User: The target is IDEAL domain-containing protein from Bacillaceae, and the binder is a 66-residue minibinder.
Target sequence: MFETEVVIKGKHANYVDYLRNEKSANLFKRNMDVYLLAPFVGFYYNHKGEEDNSINTNTKIFADTVIREKLKLEFIYQTVMILHHEGSSKEKVKAAFDSSEHQVKENMEVFHSYTLGGIEKLYEKLVEESYDEEDYLNELFSFIQEFNNENTKEEIDILELARQ
Starting binder sequence: DDEDFDKKLKIVEKALKLSPILIHLSEIILSSPISSKDKDVIKDLKDKSKKDFEKAKKLYKKLIKQ

This is the structural model for those sequences.
Amino acid sequence: MFETEVVIKGKHANYVDYLRNEKSANLFKRNMDVYLLAPFVGFYYNHKGEEDNSINTNTKIFADTVIREKLKLEFIYQTVMILHHEGSSKEKVKAAFDSSEHQVKENMEVFHSYTLGGIEKLYEKLVEESYDEEDYLNELFSFIQEFNNENTKEEIDILELARQ
Amino acid sequence: DDEDFDKKLKIVEKALKLSPILIHLSEIILSSPISSKDKDVIKDLKDKSKKDFEKAKKLYKKLIKQ
């Protein structure tokens, strides 16, 4: 897991290129930077994407880059799987850390679909209605404010956890 | 107690869900041509989100060892 190149296909390749390319939105430096954020965004919106094989485009994250980020990627995978799985919290943790080939395969398919969904949401929120650098920046401020508003509602809960 | 474990895990899950997004978006905004006032606001948000994420990671590791 996370030892081979990552291939992003079809429309999702185009969205990643738009998000990264200096002549487009120029919001991300690397394909990996999009990949590190997208699973969380996909999960937050409960939005899963499907692979697009209808057009012959792709973009890649080379294996050496994936291997360098392996520990971070494994943590992201485990976090999203805990958040995804239903049941008691103990059942969720067990499913997220299950090393069986069947469970890992199912988990990776879900992880990939949240990643694709996150790419779709990043494009929708940051690029789709933007025309210049000021538009991209305004959309970034609006986007981060959405998550900050949600985070602020739970600030009391975080303090309660720290006291325990 | 399973109820106590579930409550703690849900609080941790919220922080684990939101903090990475806030950190990543903050880093993008800070690399943009923005006012010094906006830089201060976003840097404070990033620093808080990093602290929340680290606390959530530590508590998560404690909870899964039970």
No binding was measured: the structures and the effects discussed here all come from a structure prediction model. The first mutant carries three mutations: phenylalanine in place of Leu22 in helix 1, and alanine in place of Lys57 and glutamate in place of Lys62, both in helix 2. What happens?

Expert: Predicted affinity falls sharply, so the starting design remains the best design so far. In it, the binder's Leu22 packs against the target's Phe147, Asn148 and Asn151, Lys57 lies against Phe75, and Lys62 has no steady partner. The mutant settles into no reliable binding arrangement, so its contacts can't be compared, and the blame can't be divided among the three mutations.

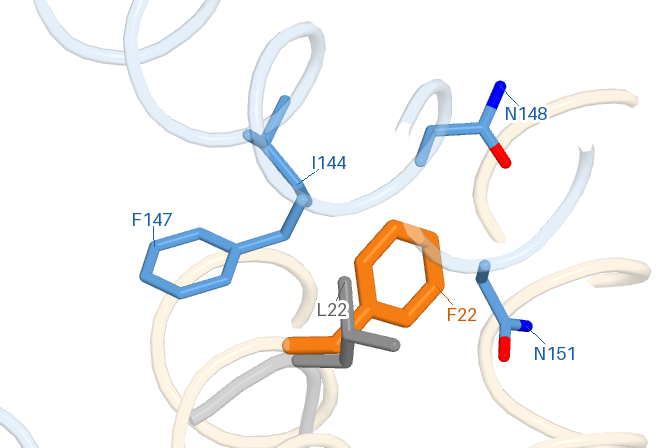
Phenylalanine in place of Leu22 (old side chain gray, new one orange), with the target's Ile144, Phe147, Asn148 and Asn151 in blue. Throughout, dashed lines are the polar contacts of just the one model drawn; the text goes by what most predictions agree on, which may be fewer bonds.

User: Next, phenylalanine in place of both Leu9 and Leu25 in helix 1, with arginine in place of Lys57.

Expert: This mutant is predicted to bind much worse, and the best design so far is unchanged. Phe9 keeps Leu9's contact with the target's Ser89 and adds Ile82 and Val93. Phe25 gives up Phe147 but reaches Leu37, Leu122, Leu126 and Leu140, while Arg57 stays on Phe75. The contacts don't explain so large a drop; perhaps the bulkier rings fit poorly.

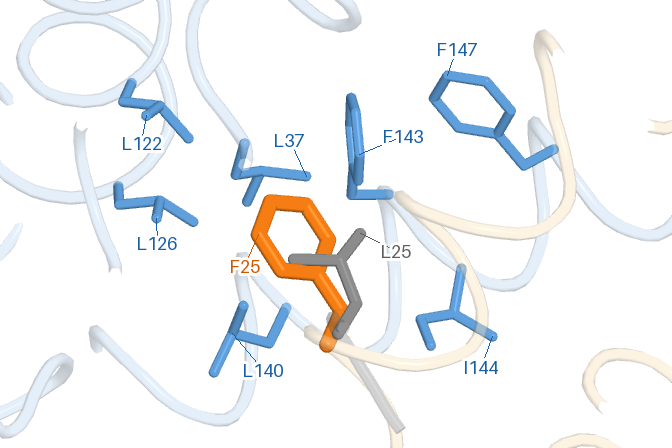
Phenylalanine in place of Leu25, with the target's Leu37, Leu122, Leu126, Leu140, Phe143, Ile144 and Phe147.

User: What about phenylalanine in place of Leu25 again, now with tyrosine in place of Asp4 and valine in place of Glu13, all in helix 1?

Expert: Predicted binding is reduced, so nothing is carried forward. Glu13 packs on the target's Leu83 and forms a salt bridge with Lys92; Val13 gains Ile82 but, being uncharged, loses the salt bridge. Phe25 again trades Phe147 for other greasy neighbours, and position 4 only grazes Gln164 either way. The lost charge pair is a plausible contributor, though the three mutations aren't separated.

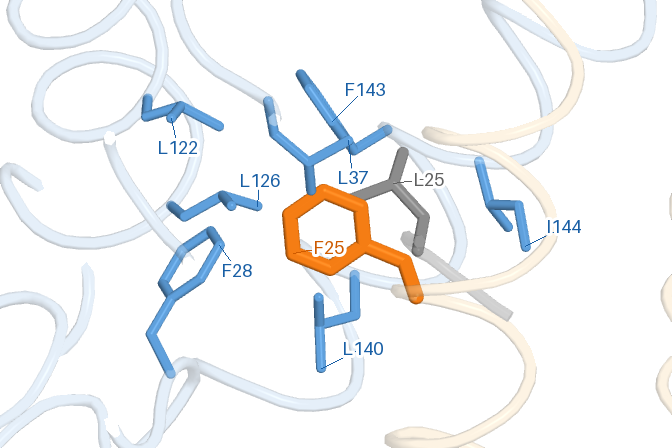
Phenylalanine in place of Leu25 in this second combination, with the target's Phe28, Leu37, Leu122, Leu126, Leu140, Phe143 and Ile144.

User: And lysine in place of Asp4, on its own?

Expert: Predicted affinity is essentially unchanged, and the best design so far stays as it was. Asp4 has only a marginal contact with the target's Gln164, and Lys4 has no steady one. Reversing the charge probably matters little because this position does so little at the interface.

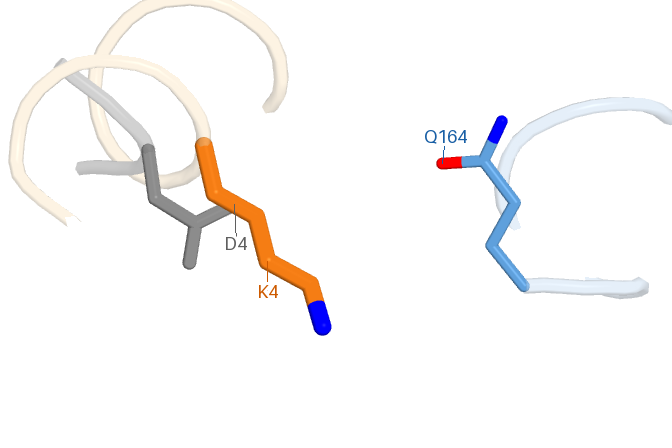
Lysine in place of Asp4, with the target's Gln164.

User: The next mutant has leucine in place of Asp6 and proline in place of Ile11, both in helix 1, plus serine in place of Tyr60 in helix 2.

Expert: It is expected to reduce affinity, so it is set aside. Ile11 packs on the target's Asp157 and Leu161, whereas Pro11 merely brushes Ile158. Tyr60 loses its packing on Ile82 when it becomes the small, polar serine, and Leu6 finds only a light touch on Ser89. The loss of greasy contact likely hurts, but the share of each mutation is unknown.

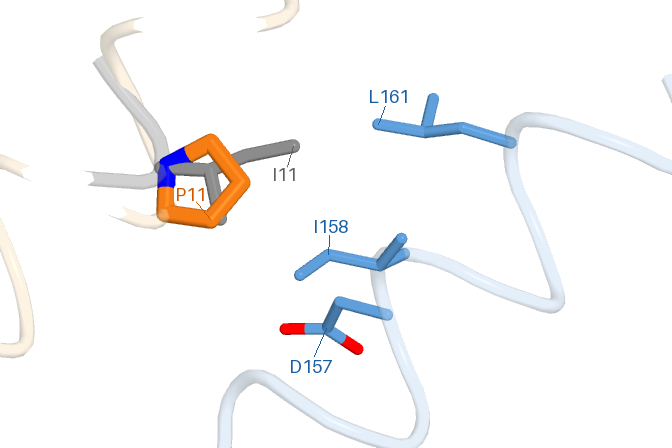
Proline in place of Ile11, with the target's Asp157, Ile158 and Leu161.

User: What does alanine in place of Ile28, near the end of helix 1, do?

Expert: Alone, it is predicted to make binding much worse. Ile28 packs on the target's Leu27, Phe28 and Leu140; Ala28 keeps only Leu140. Alanine is probably too small to fill this greasy site. The best design so far keeps Ile28.

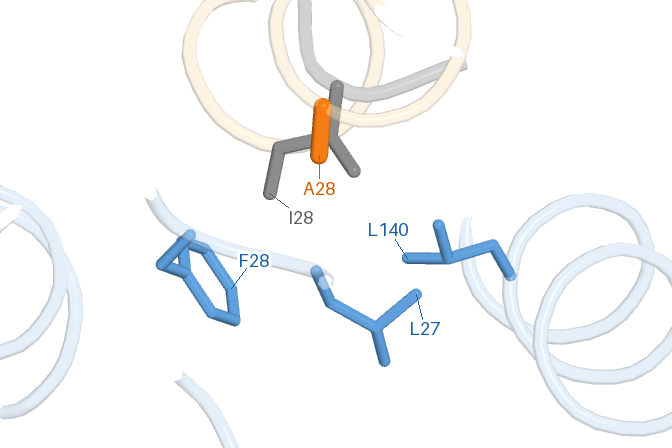
Alanine in place of Ile28, with the target's Leu27, Phe28 and Leu140.

User: Now three helix 1 mutations together: glutamate in place of Asp6, lysine in place of Leu22 and valine in place of Ile28.

Expert: Predicted affinity drops steeply, and none of the three is kept. Glu6 actually gains hydrogen bonds to the target's Ser89, and Val28 holds all of Ile28's contacts. Lys22, however, keeps Phe147 and loses Asn148 and Asn151. A charged side chain in place of a greasy one is the likeliest problem, although this mutant doesn't isolate it.

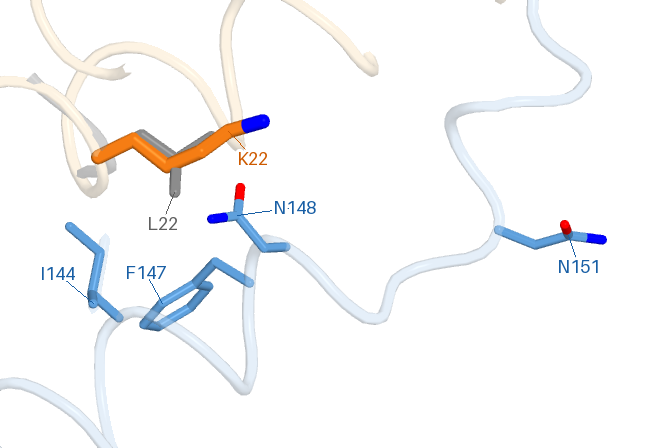
Lysine in place of Leu22, with the target's Ile144, Phe147, Asn148 and Asn151.

User: How does threonine in place of Glu13 fare by itself?

Expert: It is predicted to bind worse, so Glu13 stays. Thr13 still packs on the target's Leu83, but the salt bridge from Glu13 to Lys92 is gone. Since threonine carries no charge, losing that pairing probably accounts for some of the decline.

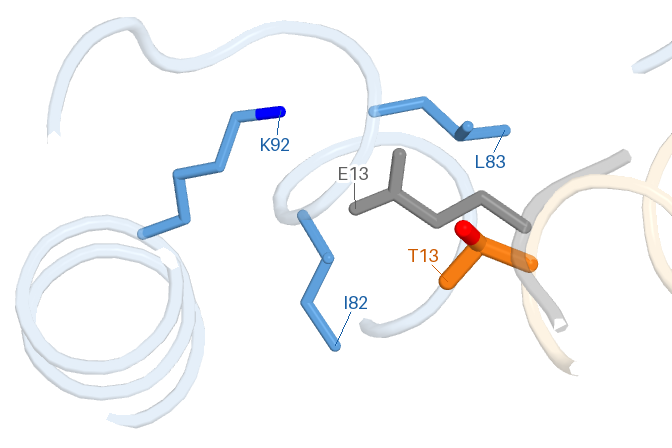
Threonine in place of Glu13, with the target's Ile82, Leu83 and Lys92.

User: Then lysine in place of Ser32, in the loop between the helices?

Expert: Predicted binding is improved, and this mutant becomes the best design so far. Ser32 hardly meets the target's Leu137. Lys32 packs on it and also hydrogen-bonds to the backbone of Asn26. The longer side chain likely helps by reaching partners that serine can't.

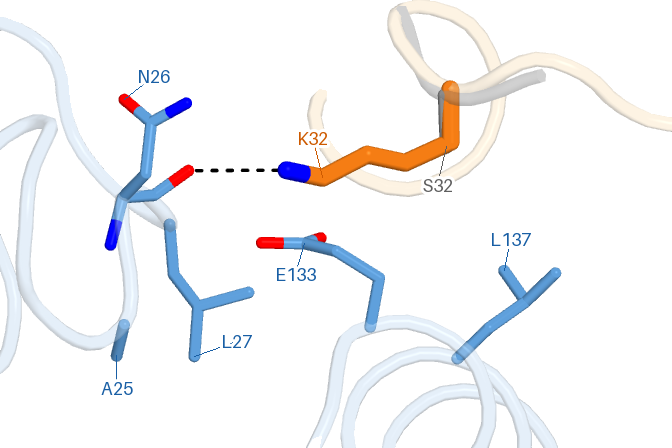
Lysine in place of Ser32, with the target's Ala25, Asn26, Leu27, Glu133 and Leu137.

User: With Lys32 in place, consider tyrosine in place of Pro20 and phenylalanine in place of Ile29, both in helix 1, and isoleucine in place of Leu45 in helix 2.

Expert: Together they are expected to enhance affinity, so all three join Lys32 in the new best design so far. Pro20 packs only on the target's Phe40; Tyr20 adds Leu36, Leu37 and Ile76, plus a hydrogen bond to the backbone of Leu36. Phe29 keeps Leu140, Phe141 and Ile144 and adds Leu137, while Ile45 keeps its partners, Ile144 and Asn148. Larger aromatic surfaces may well suit this greasy groove, but the gain belongs to the trio.

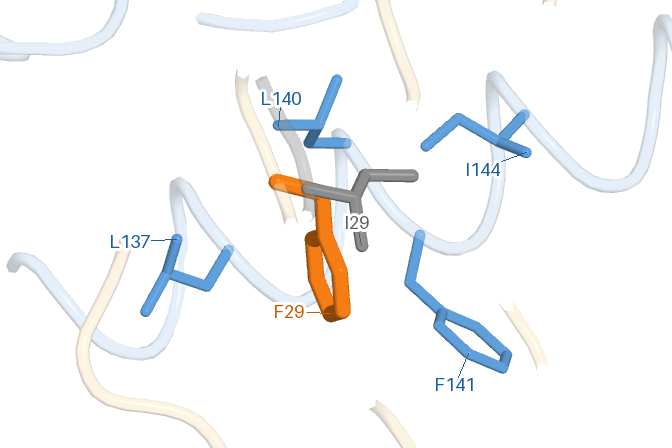
Phenylalanine in place of Ile29, with the target's Leu137, Leu140, Phe141 and Ile144.

User: Against that design, what does glutamine in place of Asp52 in helix 2 do?

Expert: Predicted affinity barely moves, and Asp52 is retained. Asp52 hydrogen-bonds to the target's Asn151; Gln52 packs on Ile158 instead. The binder's Lys48 also loses its salt bridge with Glu155. The new packing may offset the lost polar contacts.

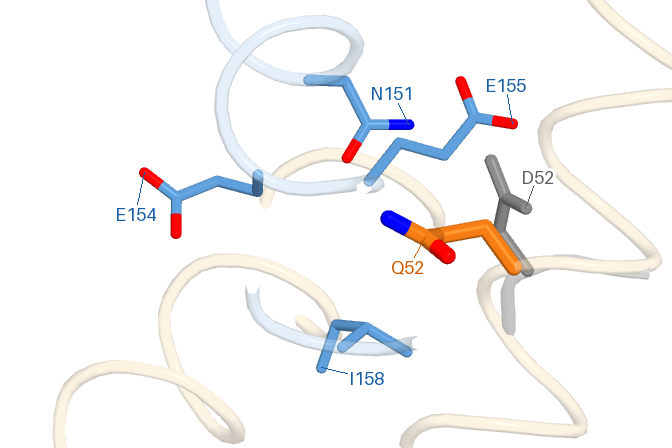
Glutamine in place of Asp52, with the target's Asn151, Glu154, Glu155 and Ile158.

User: Next come arginine in place of Tyr20, methionine in place of Leu25 and leucine in place of Lys32.

Expert: This mutant is predicted to bind far worse, so the best design so far holds. Beforehand, Tyr20 and Leu25 cover greasy target residues including Leu37, and Lys32 bonds to the backbone of Asn26. Afterwards no dependable arrangement emerges. Swapping an aromatic ring for a charge at position 20 could be costly, but the mutations can't be told apart.

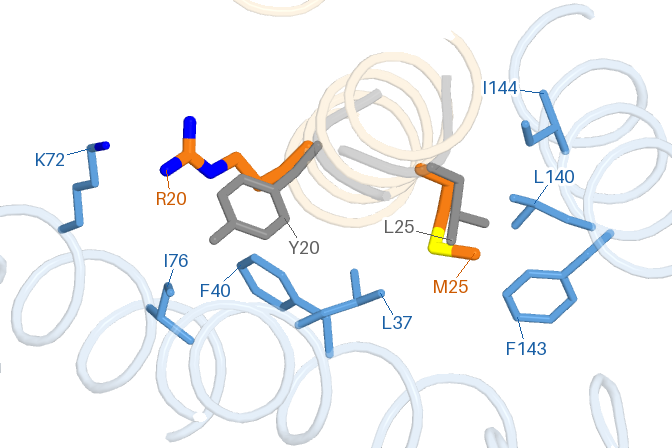
Arginine in place of Tyr20 and methionine in place of Leu25, with the target's Leu37, Phe40, Lys72, Ile76, Leu140, Phe143 and Ile144.

User: What about glutamate in place of Asp2, methionine in place of Lys17 and asparagine in place of Asp38?

Expert: Predicted binding is about the same, and none is carried forward. Glu2 gives up Asp2's contacts with the target's Ser88 and Ser89 and lies against Lys90. Met17 keeps Phe40 and Tyr44 while adding Phe43 and Leu83, and Asn38 stays on Phe141. Greasy gains at position 17 may balance polar losses at position 2.

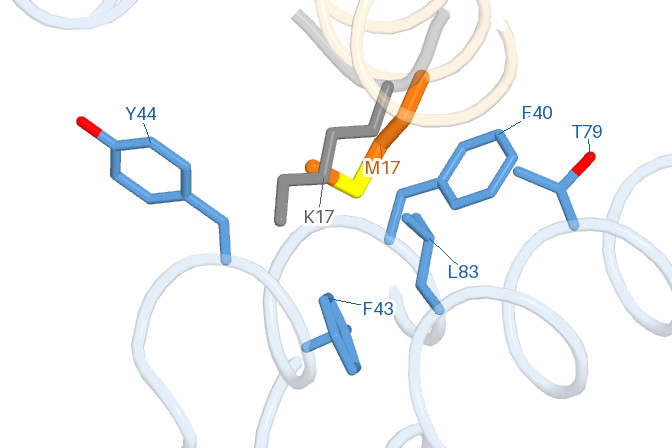
Methionine in place of Lys17, with the target's Phe40, Phe43, Tyr44, Thr79 and Leu83.

User: And tyrosine in place of Leu22, alone?

Expert: Predicted affinity falls a long way, so Leu22 remains. Tyr22 still packs on the target's Ile144, Phe147 and Asn148 and even gains hydrogen bonds to the backbone of Phe147 and Asn148, though it loses Asn151. These contacts don't account for the size of the loss; tyrosine's extra bulk is one possible reason.

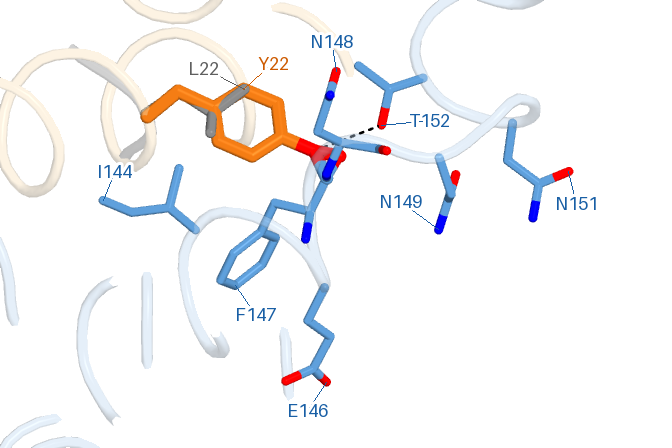
Tyrosine in place of Leu22, with the target's Ile144, Glu146, Phe147, Asn148, Asn149, Asn151 and Thr152.

User: Does isoleucine in place of Leu59 in helix 2 change anything?

Expert: Hardly: predicted binding is unchanged, and Leu59 is kept. Ile59 holds the target's Ile158 and Ala162 and adds Leu161. The two side chains are alike in size and greasiness, which fits the flat result.

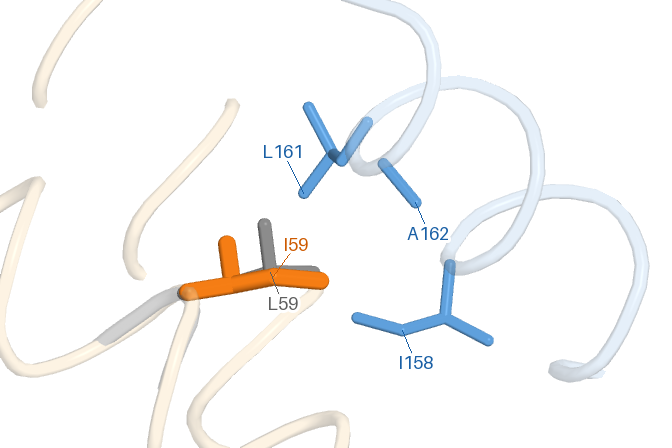
Isoleucine in place of Leu59, with the target's Ile158, Leu161 and Ala162.

User: And glutamate in place of Val41, also in helix 2?

Expert: Again there is no real change in predicted affinity, and Val41 stays. Glu41 still packs on the target's Phe141 and adds a hydrogen bond to Gln145. Any benefit from that bond may be cancelled by placing a charge beside a greasy ring.

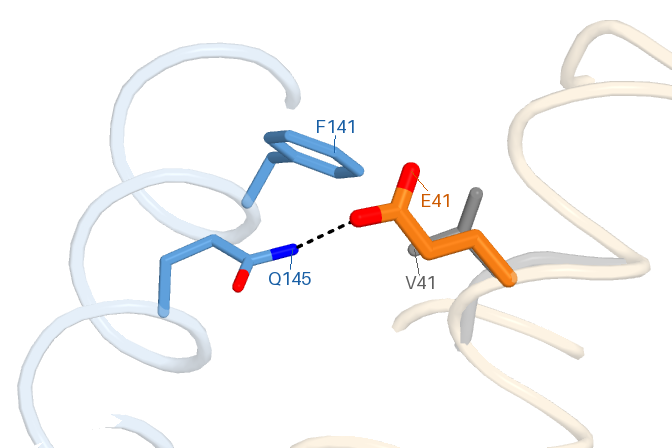
Glutamate in place of Val41, with the target's Phe141 and Gln145.

User: Next, threonine in place of Asp2, serine in place of Asp6 and glycine in place of Lys32.

Expert: Affinity is predicted to fall heavily, leaving the best design so far as it was. Thr2 keeps Ser88 but loses the hydrogen bonds to the target's Ser89. Ser6 can't replace Asp6's salt bridge with Lys92, and Gly32, with no side chain, loses Asn26, Leu27 and Leu137. The combined loss of charge and reach probably matters, with no single culprit identified.

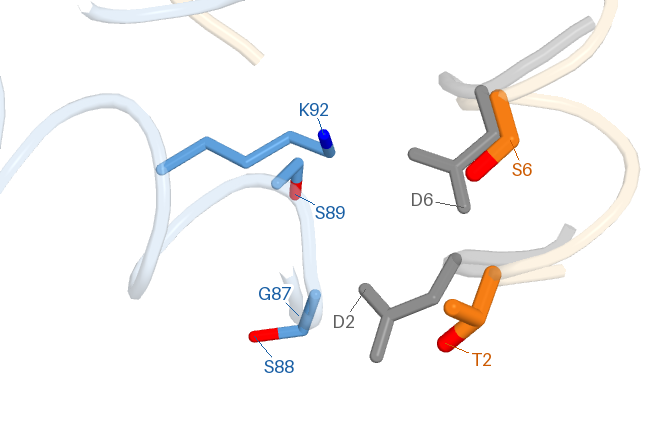
Threonine in place of Asp2 and serine in place of Asp6, with the target's Gly87, Ser88, Ser89 and Lys92.

User: Finally, serine in place of Phe5, phenylalanine in place of Leu9 and leucine in place of Ile42?

Expert: This one is predicted to bind much worse and is not kept. Ser5 barely reaches the target's Ser89, on which Phe5 packs. Phe9 swaps Leu83 for Ser89 and Val93 while keeping Ile82, and Leu42 retains Phe141 and Ile144. Losing the aromatic ring at position 5 may contribute, but the mutations aren't separated.

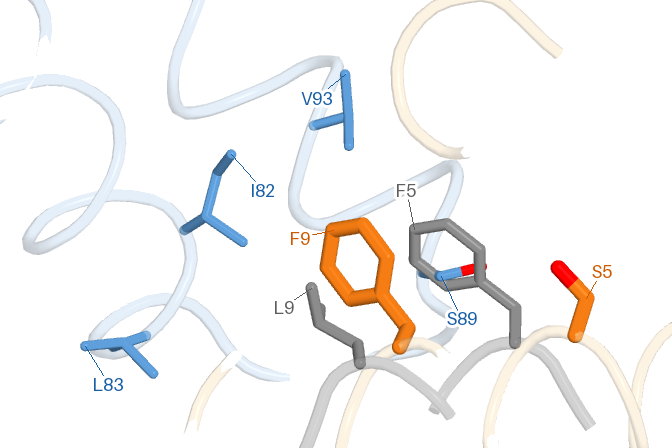
Phenylalanine in place of Leu9 and serine in place of Phe5, with the target's Ile82, Leu83, Ser89 and Val93.

User: Which design comes out on top overall?

Expert: The one carrying Tyr20, Phe29, Lys32 and Ile45, which is predicted to bind better than the starting design.
Final binder sequence: DDEDFDKKLKIVEKALKLSYILIHLSEIFLSKPISSKDKDVIKDIKDKSKKDFEKAKKLYKKLIKQ

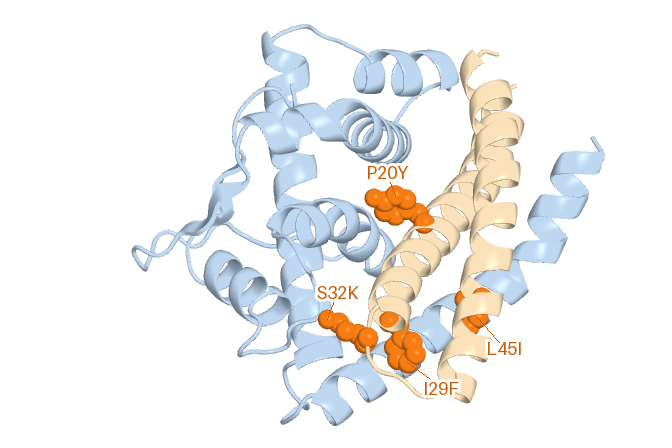
The whole final complex, with the target pale blue, the binder pale orange and the side chains that differ from the start shown as orange spheres.

User: So what does this target want from a binder?

Expert: The predictions favor a greasy helix 1 laid along the target's groove. Ile28 needs bulk, since alanine alone is costly. Leu22 looks best left alone: tyrosine alone is costly, and phenylalanine and lysine appear only in mutants that fare badly. Leu25 and Leu9 also seem worth keeping, though their replacements were never tested singly. Tyrosine at 20 and phenylalanine at 29 are favored as part of a successful trio.

Around that core, charge and reach count. Glu13 is favored over threonine, and Lys32 over serine, each in a single mutation. Asp6 may help by pairing with the target's Lys92, but that rests on combined mutations.

Helix 2 is more forgiving at the positions tested alone: 41, 52 and 59 accept the changes tried with little predicted effect, as does position 4 in helix 1. What to avoid is shrinking Ile28, altering Leu22, or removing the charge at 13. An added contact is no guarantee either: Tyr22 gains hydrogen bonds and is still predicted to bind far worse.